Editing a nanobody against a bacterial PTS EIIB protein

The target was a bacterial PTS EIIB type-2 domain-containing protein.

Target sequence: MAKKRVLFVCATGIATSTVVEEKVCEYLREEGIDFDADQRNLGSVPSIADDFDLIVATTQIPFEVKEPVVSGLPFLTGFGAEEALQKIKTVLAD

Starting nanobody, numbered sequentially along the chain: DVQLVESGGGLVQPGGSLRLSCAASGFTFSGFYVGWFRQAPGKEREFIGAINPYGDMRYYEVSEKGRFTISRDNSKNTLYLQMNSLRPEDTAVYYCAALQLLYGHLLPLYWGQGTLVTVSS

Predicted complex (target, then binder):
């Protein structure tokens, strides 16, 4: 089974906030999904996105990417977090 | 006696690569976030990135279009920074740090002494 690559994207320069990343990574570990993940700012995405299987974003991505994109906002608001996790799991099962 | 000791710094030409190492002792390395900072002459110390205790999640503050890669080897109590396509503006003292996660924020707890990287033609 191939290791899955997840890219977390934020628009702000506040790189020390880990809330979304830690919640998603904890879920993936609990589900036994073999993964590796990076958090990067929005400006990095065009140069690295092709190296990833899934993008989880807390900002709008104003350009096209080939990879699936799932919103990370439910993990900040508390609304729809379980649905967002199921979407992530489904995408990574492909 | 907590210690973090950086190595691998030196003089390199623009476009070159360096791999920095940080050897840790005196604490349970595998239980900490660990990361890299740098301080260029006359500037404030800048966060580069960090890696979680498991080694499966990396955070990067400075976007160098994927030029820097952070990794760790818990069996060797060592943190690494791979720097590629170096530019003169990467000239700085590079520090490793042990970080604590508190309320969603990574806070430095222990610091290394630093290793100098000079990128000059």
């Amino acid at each position: 089974m191939a290791k899955k690559r997840v890219l977390f994207v934020c628009a702000t320069g506040i790189a020390t906030s880990t809330v979304v990343e830690e919640k998603v990574c904890e879920y993936l570990r609990e589900e036994g999904i073999d993964f590796d993940a990076d958090q990067r700012n929005l400006g990095s995405v065009p140069s690295i996105a092709d190296d990833f299987d899934l993008i989880v974003a807390t900002t709008q991505i104003p350009f096209e990417v080939k990879e699936p994109v799932v919103s990370g906002l439910p993990f900040l608001t508390g609304f729809g977090a379980e649905e967002a996790l199921q979407k992530i799991k489904t995408v990574l099962a492909d | 006696d907590v210690q973090l000791v950086e190595s691998g710094g030196g003089l390199v030409q623009p476009g070159g690569s360096l791999r920095l190492s940080c050897a840790a002792s005196g604490f349970t390395f595998s239980g900490f976030y660990v990361g890299w900072f740098r301080q260029a002459p006359g500037k404030e110390r800048e966060f580069i990135g960090a890696i979680n205790p498991y080694g499966d999640m990396r955070y990067y503050e400075v976007s160098e279009k994927g030029r820097f890669t952070i990794s760790r080897d818990n069996s060797k109590n060592t943190l690494y920074l791979q720097m590629n396509s170096l530019r003169p503006e990467d000239t700085a003292v590079y520090y490793c740090a042990a970080l604590q996660l508190l309320y969603g924020h990574l806070l430095p707890l222990y610091w290394g002494q630093g290793t100098l990287v000079t990128v000059s033609s």

All structures and binding effects here were predicted by computer, not measured in a lab.

The complex with the first mutant, Tyr103Gly, was likely about as tight as with the starting design. Binder position 103, in the CDR3 loop, had no steady contact with the target with or without its ring. The starting design remained the running best.

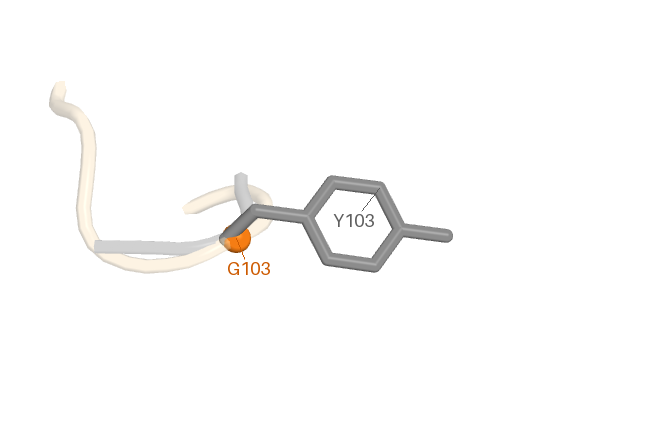
Tyr103Gly, with the old side chain gray and the new residue orange; target residues, blue in close-ups, are too distant to appear here. Only one of the repeated predictions is pictured each time, with dashes for its possible hydrogen bonds; the text follows the consensus of the predictions, so the two can differ.

For Arg58Tyr, the prediction was that binding went sharply down. The binder's Arg58, in CDR2, had formed salt bridges with target Asp36 and Asp38 and backbone hydrogen bonds with Ala37 and Gln39 on the same strand. The mutant could not be placed reliably on the target, suggesting that this acidic patch needed arginine's charge, despite the target's own Arg5 nearby.

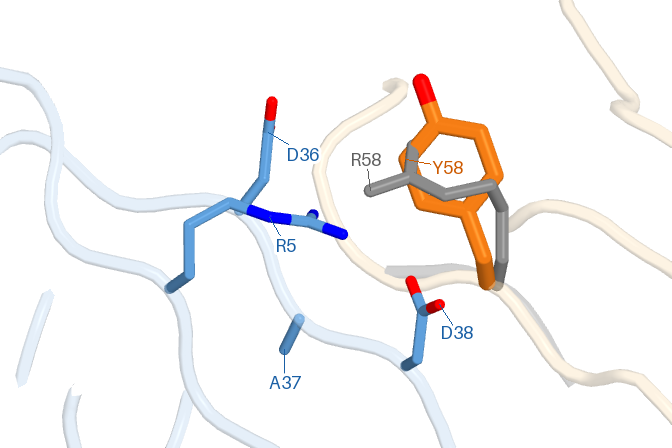
Arg58Tyr beside target Arg5, Asp36, Ala37 and Asp38.

When Tyr103Gly/His105Arg was modeled, the complex was essentially unaffected. In CDR3, Arg105 grazed target Thr16, where histidine had made no lasting contact, and Gly103 still contributed none. The pair was not kept.

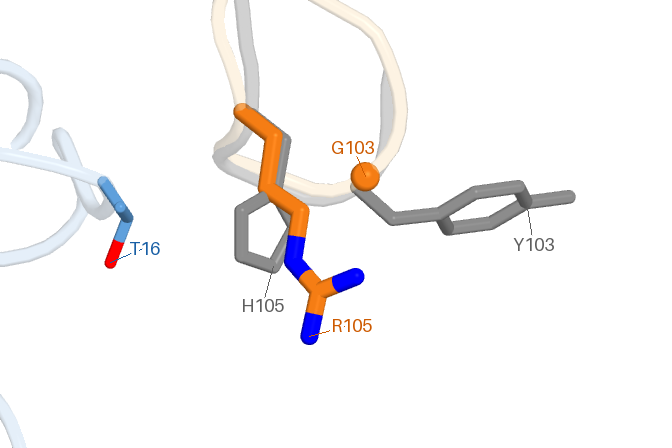
Tyr103Gly/His105Arg with target Thr16.

Under Tyr54Ser/Leu101Ile, predicted binding was worse. The binder's Tyr54, in CDR2, had rested against target Arg29, which the small serine hardly reached. In CDR3, Leu101's packing on target Thr18 gave way to light contact with Thr18 and Glu22. Elsewhere, binder Phe47 met target Ala15 and binder Leu106 gained a backbone hydrogen bond to target Thr16, while binder Tyr59 lost its bond to target Glu22. The two edits' effects could not be separated.

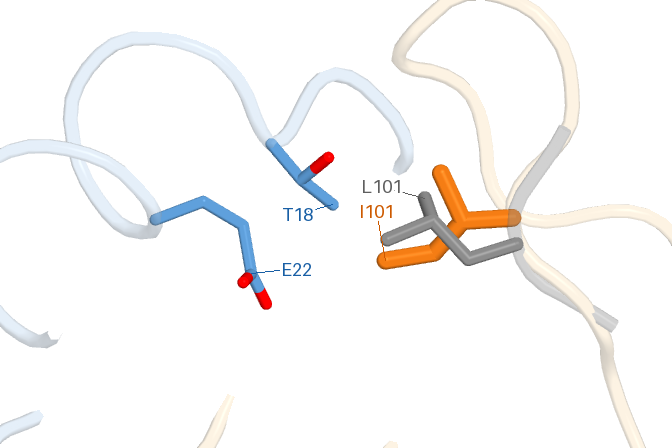
Leu101Ile with target Thr18 and Glu22.

The Gln100Lys/Tyr103Gly/His105Arg/Leu106Gln mutant, modeled with the target, appeared to be a stronger binder and became the running best. None of these CDR3 positions had held a steady contact. Now Gln106 made a backbone hydrogen bond with target Thr16, and Arg105 brushed target Ile14 and Thr16, while Lys100 and Gly103 stayed unengaged. Binder Tyr33 also settled against target Thr18, though binder Tyr59 lost its bond to target Glu22. Since Tyr103Gly/His105Arg had been neutral, the gain probably required at least one of the other edits.

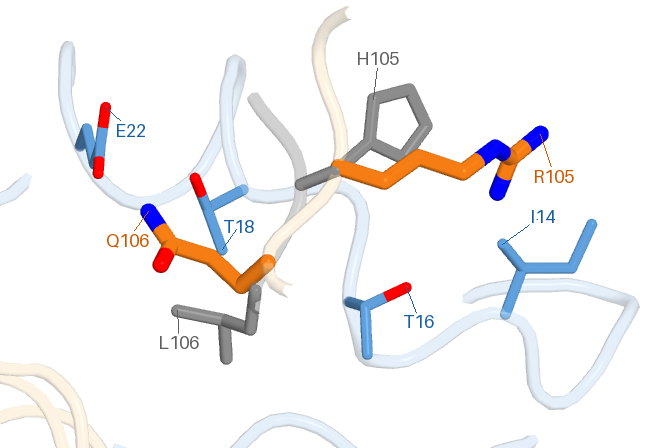
Leu106Gln and His105Arg with target Ile14, Thr16, Thr18 and Glu22.

The complex bearing Tyr33Phe/Tyr54Pro/Asp56Ser/Arg105Ser was predicted to be far looser than with the running best, and no dependable binding arrangement emerged. The edits removed the Tyr33 hydroxyl that bonded to target Glu22, both the Tyr54 ring and the Asp56 charge that engaged target Arg29, and the lightly touching Arg105. Any of these losses could have contributed.

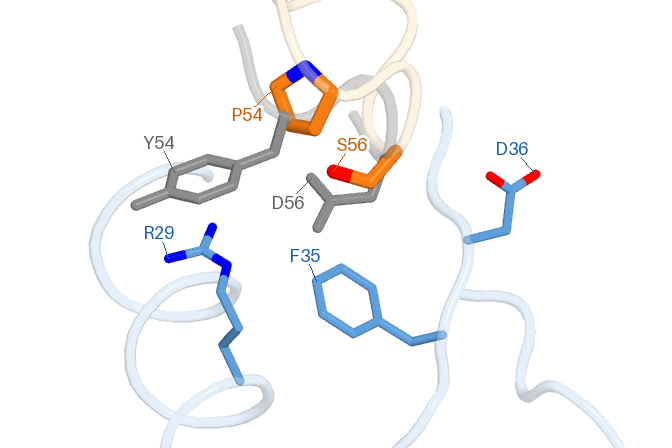
Asp56Ser and Tyr54Pro with target Arg29, Phe35 and Asp36.

The computed call for Leu109Glu was that binding went up, and the edit joined the running best. Neither residue at this CDR3 position touched the target steadily, so the effect was probably indirect. Other binder residues gained contacts: Phe47 packed against target Thr16, Gln106 added a hydrogen bond to that residue's backbone, and the Gly104 backbone added one to target Thr18.

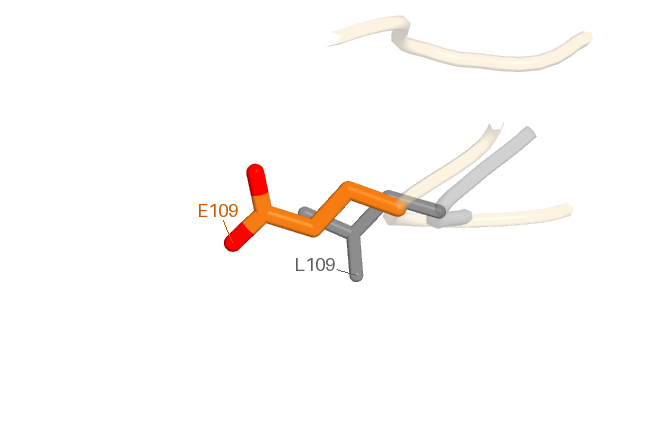
Leu109Glu, with no target residue near enough to draw.

When Arg58Gly was modeled, the complex was severely destabilized, with no trustworthy placement of the binder. Glycine keeps the backbone groups that can pair with a strand but offers nothing to target Asp36 and Asp38. As with tyrosine, backbone alone was apparently not enough.

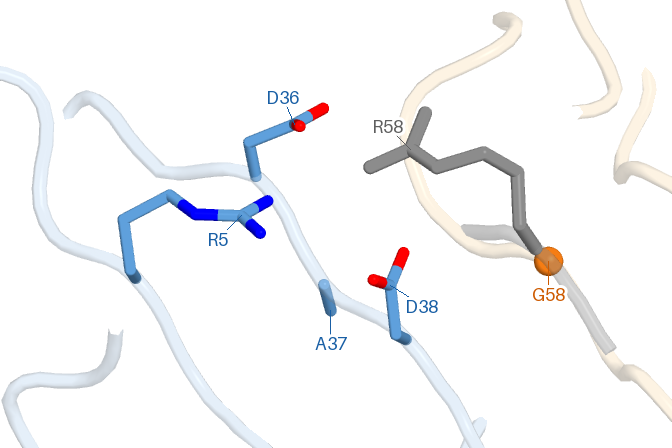
Arg58Gly laid onto the earlier design's pose, with target Arg5, Asp36, Ala37 and Asp38.

Under Arg105His/Gln106Leu, which restored two starting residues, binding was expected to be worse. His105, like the arginine, only skimmed the target. Leu106 lost glutamine's hydrogen bonds to target Thr16 and its packing on Thr16 and Thr18, and binder Tyr33 and Phe47 lost their packing nearby. That pointed toward position 106, where leucine has no amide to offer a polar loop, without isolating it.

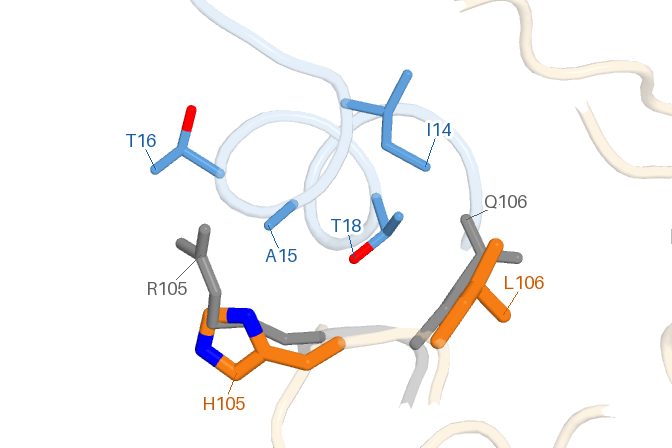
Arg105His/Gln106Leu with target Ile14, Ala15, Thr16 and Thr18.

The modeled Tyr54Glu mutant seemed no different as a binder and was not kept. Glutamate lay against target Arg29 as tyrosine had, and added a salt bridge. Exposed charge pairs often gain little over contact with water, which may explain the tie.

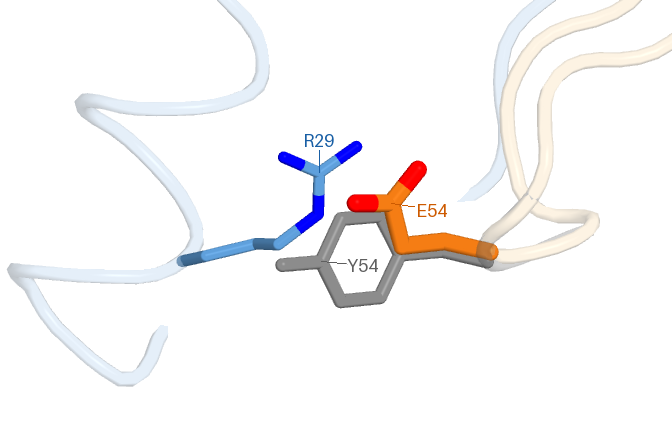
Tyr54Glu with target Arg29.

The complex with Tyr54Glu/Gly104His was predicted to be about as tight as with the running best, which stayed unchanged. Glu54 again paired with target Arg29. In CDR3, His104 preserved glycine's backbone hydrogen bonds to target Thr18, leaned on target Val19 and bonded to target Glu22. The extra contacts brought no evident benefit.

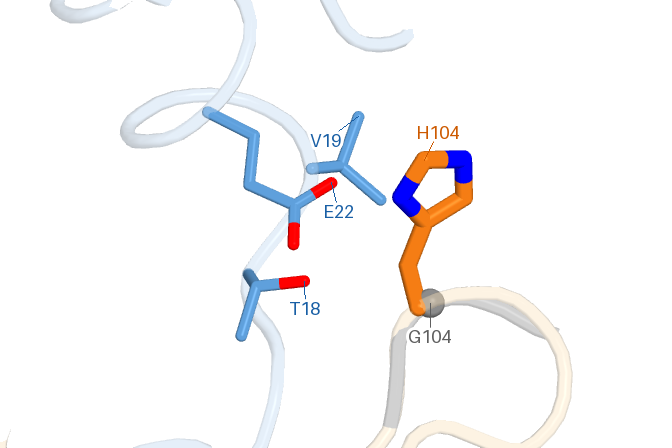
Gly104His with target Thr18, Val19 and Glu22.

For Gly31Thr/Leu101Ile, predicted binding was up, and both edits entered the running best. Position 31, in CDR1, had no steady target contact before or after. Leu101 had only grazed target Thr18, and Ile101 grazed Glu22 as well. Such faint contacts did not explain the gain.

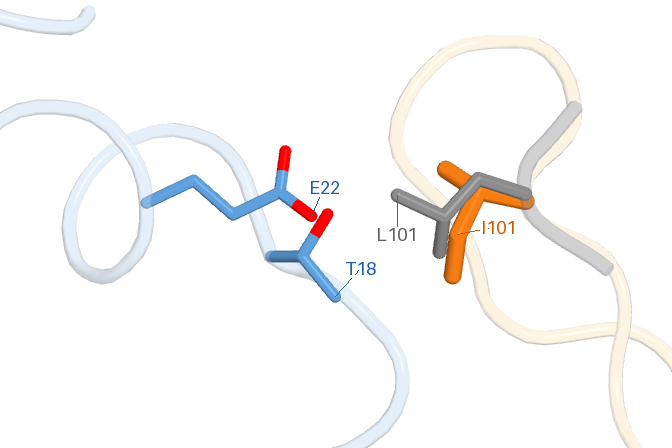
Leu101Ile near target Thr18 and Glu22.

When Gln106Tyr was modeled, the complex was strongly destabilized. Tyrosine kept none of glutamine's contacts with target Thr16 and Thr18. Binder Tyr33 came off target Thr18, and binder Phe47 shifted from target Ala15 and Thr16 to Ile14, which binder Tyr59 also met. This single edit suggested that the slim, polar glutamine fitted where a bulky ring could not.

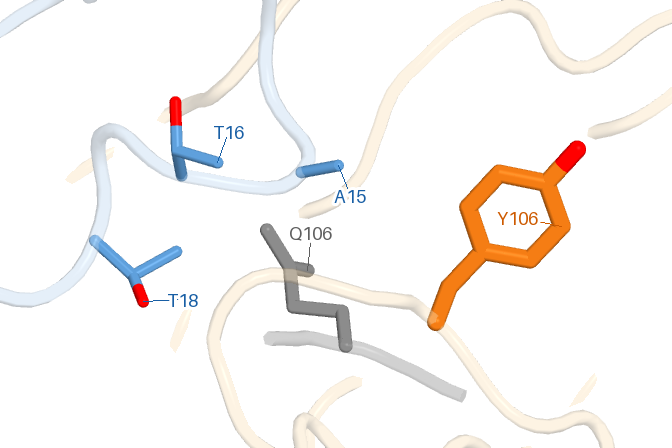
Gln106Tyr with target Ala15, Thr16 and Thr18.

Under Asp56Ile/Met57Tyr/Gly104Thr/Gln106Thr, computed binding was far worse, and the binder found no convincing position. Asp56 had paired with target Arg29, Met57 had nestled between the target's helix and strands, and Gly104 and Gln106 had bonded to target Thr18 and Thr16. With both CDR2 and CDR3 disturbed, no one edit could be blamed.

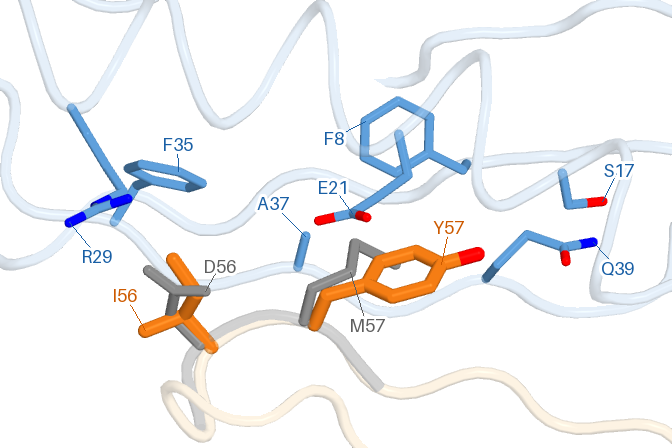
Asp56Ile and Met57Tyr with target residues including Phe8, Glu21, Arg29 and Phe35.

The Met57Phe/Ile101Leu mutant looked like a much weaker binder in the model. Flexible Met57 had fitted among target Phe8, Glu21, Cys25, Ala37, Asp38 and Gln39. Phenylalanine lost Phe8 and Asp38 and picked up target Thr18, perhaps because a rigid ring could not settle as deeply. Leu101 had no steady contact, and binder Tyr33 and Phe47 lost packing, although binder Val62 reached target Asn41. Either edit could have contributed.

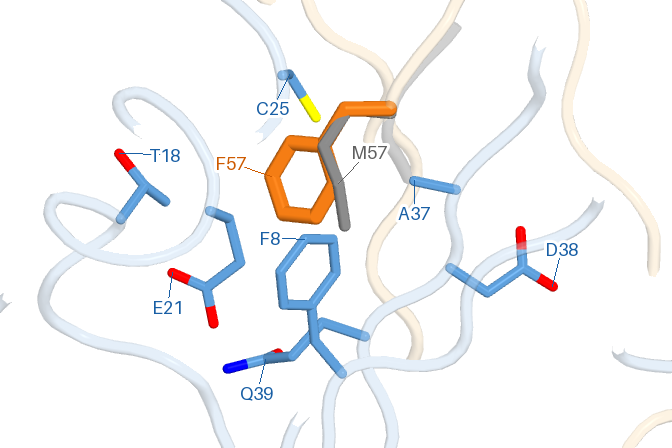
Met57Phe with target residues including Phe8, Thr18, Cys25 and Asp38.

The complex with Ile101Leu alone was predicted to be looser than with the running best. Leucine still brushed target Thr18 but no longer Glu22, a small change that hardly accounted for the result. This reversal supported a role for isoleucine in the earlier gain, and implied that Met57Phe had added to the previous mutant's larger drop.

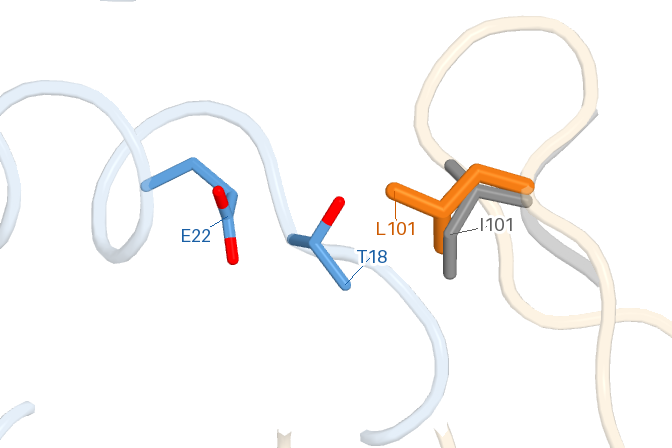
Ile101Leu with target Thr18 and Glu22.

The call for Gly104Asn was that predicted binding fell steeply. Asparagine lay against target Ser17 and lost the backbone hydrogen bonds to Thr18. In the binder's framework, Phe47 left target Ala15 and Thr16, and Glu61 lost its bond to target Gly13. Histidine had kept the Thr18 bonds and been tolerated, so the trouble was probably a displaced backbone more than added bulk.

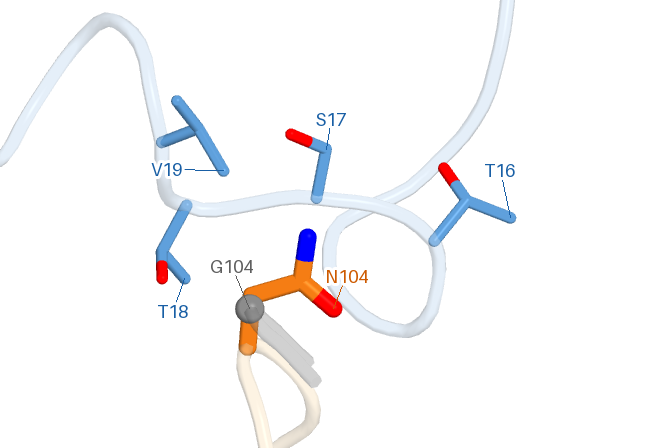
Gly104Asn with target Thr16, Ser17, Thr18 and Val19.

When Tyr54Arg/Tyr59Lys was modeled, the complex was greatly destabilized. Arg54 put a positive charge beside target Arg29. Lys59, also in CDR2, touched target Ile14 and hydrogen-bonded to Gln39 but gave up tyrosine's packing on Thr18 and Glu21. Binder Tyr33 and Phe47 slipped from their packing partners too. Charge repulsion and the lost ring at 59 were both plausible causes.

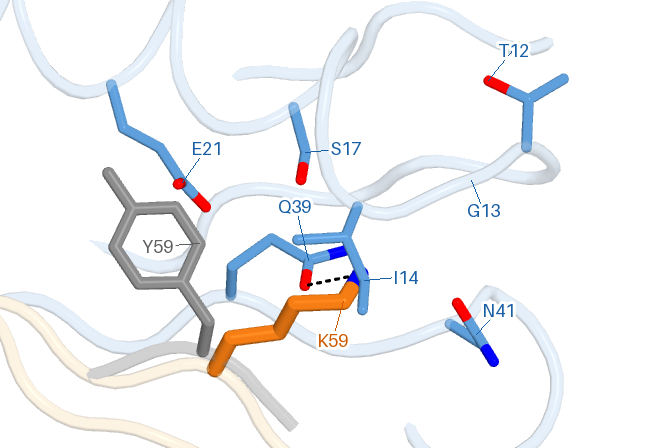
Tyr59Lys with target residues including Ile14, Glu21 and Gln39.

Under Tyr33Lys, modeled binding was far worse. This CDR1 tyrosine had packed against target Thr18 and hydrogen-bonded to Glu22, whereas lysine offered only a salt bridge to Glu22. Binder Phe47, Glu61 and Gly104 also lost contacts with target Thr16, Gly13 and Thr18, respectively. The ring seemed to support the surrounding interface in a way that charge could not.

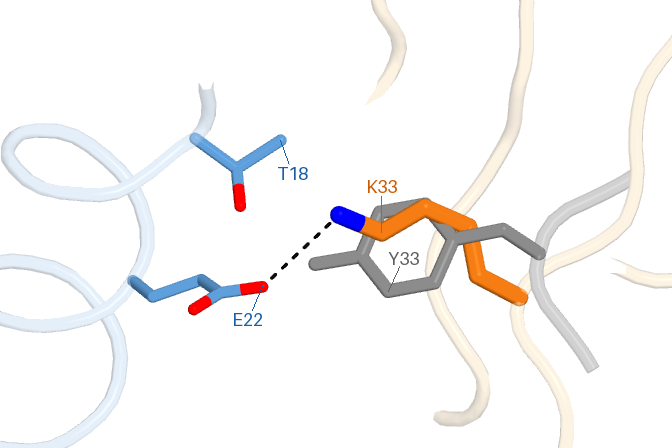
Tyr33Lys with target Thr18 and Glu22.

The best design overall carried Gly31Thr/Gln100Lys/Leu101Ile/Tyr103Gly/His105Arg/Leu106Gln/Leu109Glu. It was predicted to bind far better than the starting nanobody, with a confidently modeled interface.

Final sequence: DVQLVESGGGLVQPGGSLRLSCAASGFTFSTFYVGWFRQAPGKEREFIGAINPYGDMRYYEVSEKGRFTISRDNSKNTLYLQMNSLRPEDTAVYYCAALKILGGRQLPEYWGQGTLVTVSS

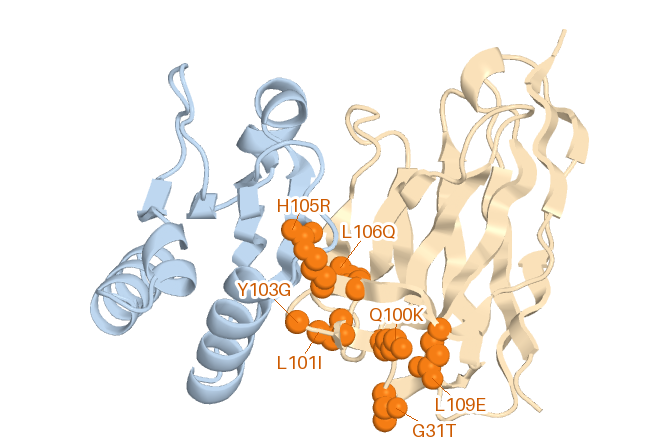
The whole final complex, with the target pale blue, the binder pale orange and side chains that differ from the start as orange spheres.

The predictions favored a binder that held two parts of this target. Along the target strand from Phe35 to Arg40, binder residues 56, 58 and 60 paired backbone to backbone. There the models preferred Arg58 facing the target's aspartates and a flexible Met57 between helix and strands. Binder Asp56 beside target Arg29 and the aromatic binder Tyr59 also looked worth keeping, though neither was edited alone. Position 54 accepted tyrosine or glutamate.

Around the target's loop and helix from Gly13 to Glu22, the predictions favored a binder with tyrosine at 33, glutamine at 106 and a backbone at 104 able to bond to target Thr18, supported by framework Phe47 and Glu61. Binder Ile101 and Glu109 helped with little or no direct contact.

The models argued against removing Arg58, placing rings at 57 or 106, or using asparagine at 104 or lysine at 33, and possibly against a positive charge beside target Arg29. New salt bridges did not by themselves improve predicted binding, and several of the largest losses came when binder Tyr33 and Phe47 lost their hold around target Ala15 to Thr18.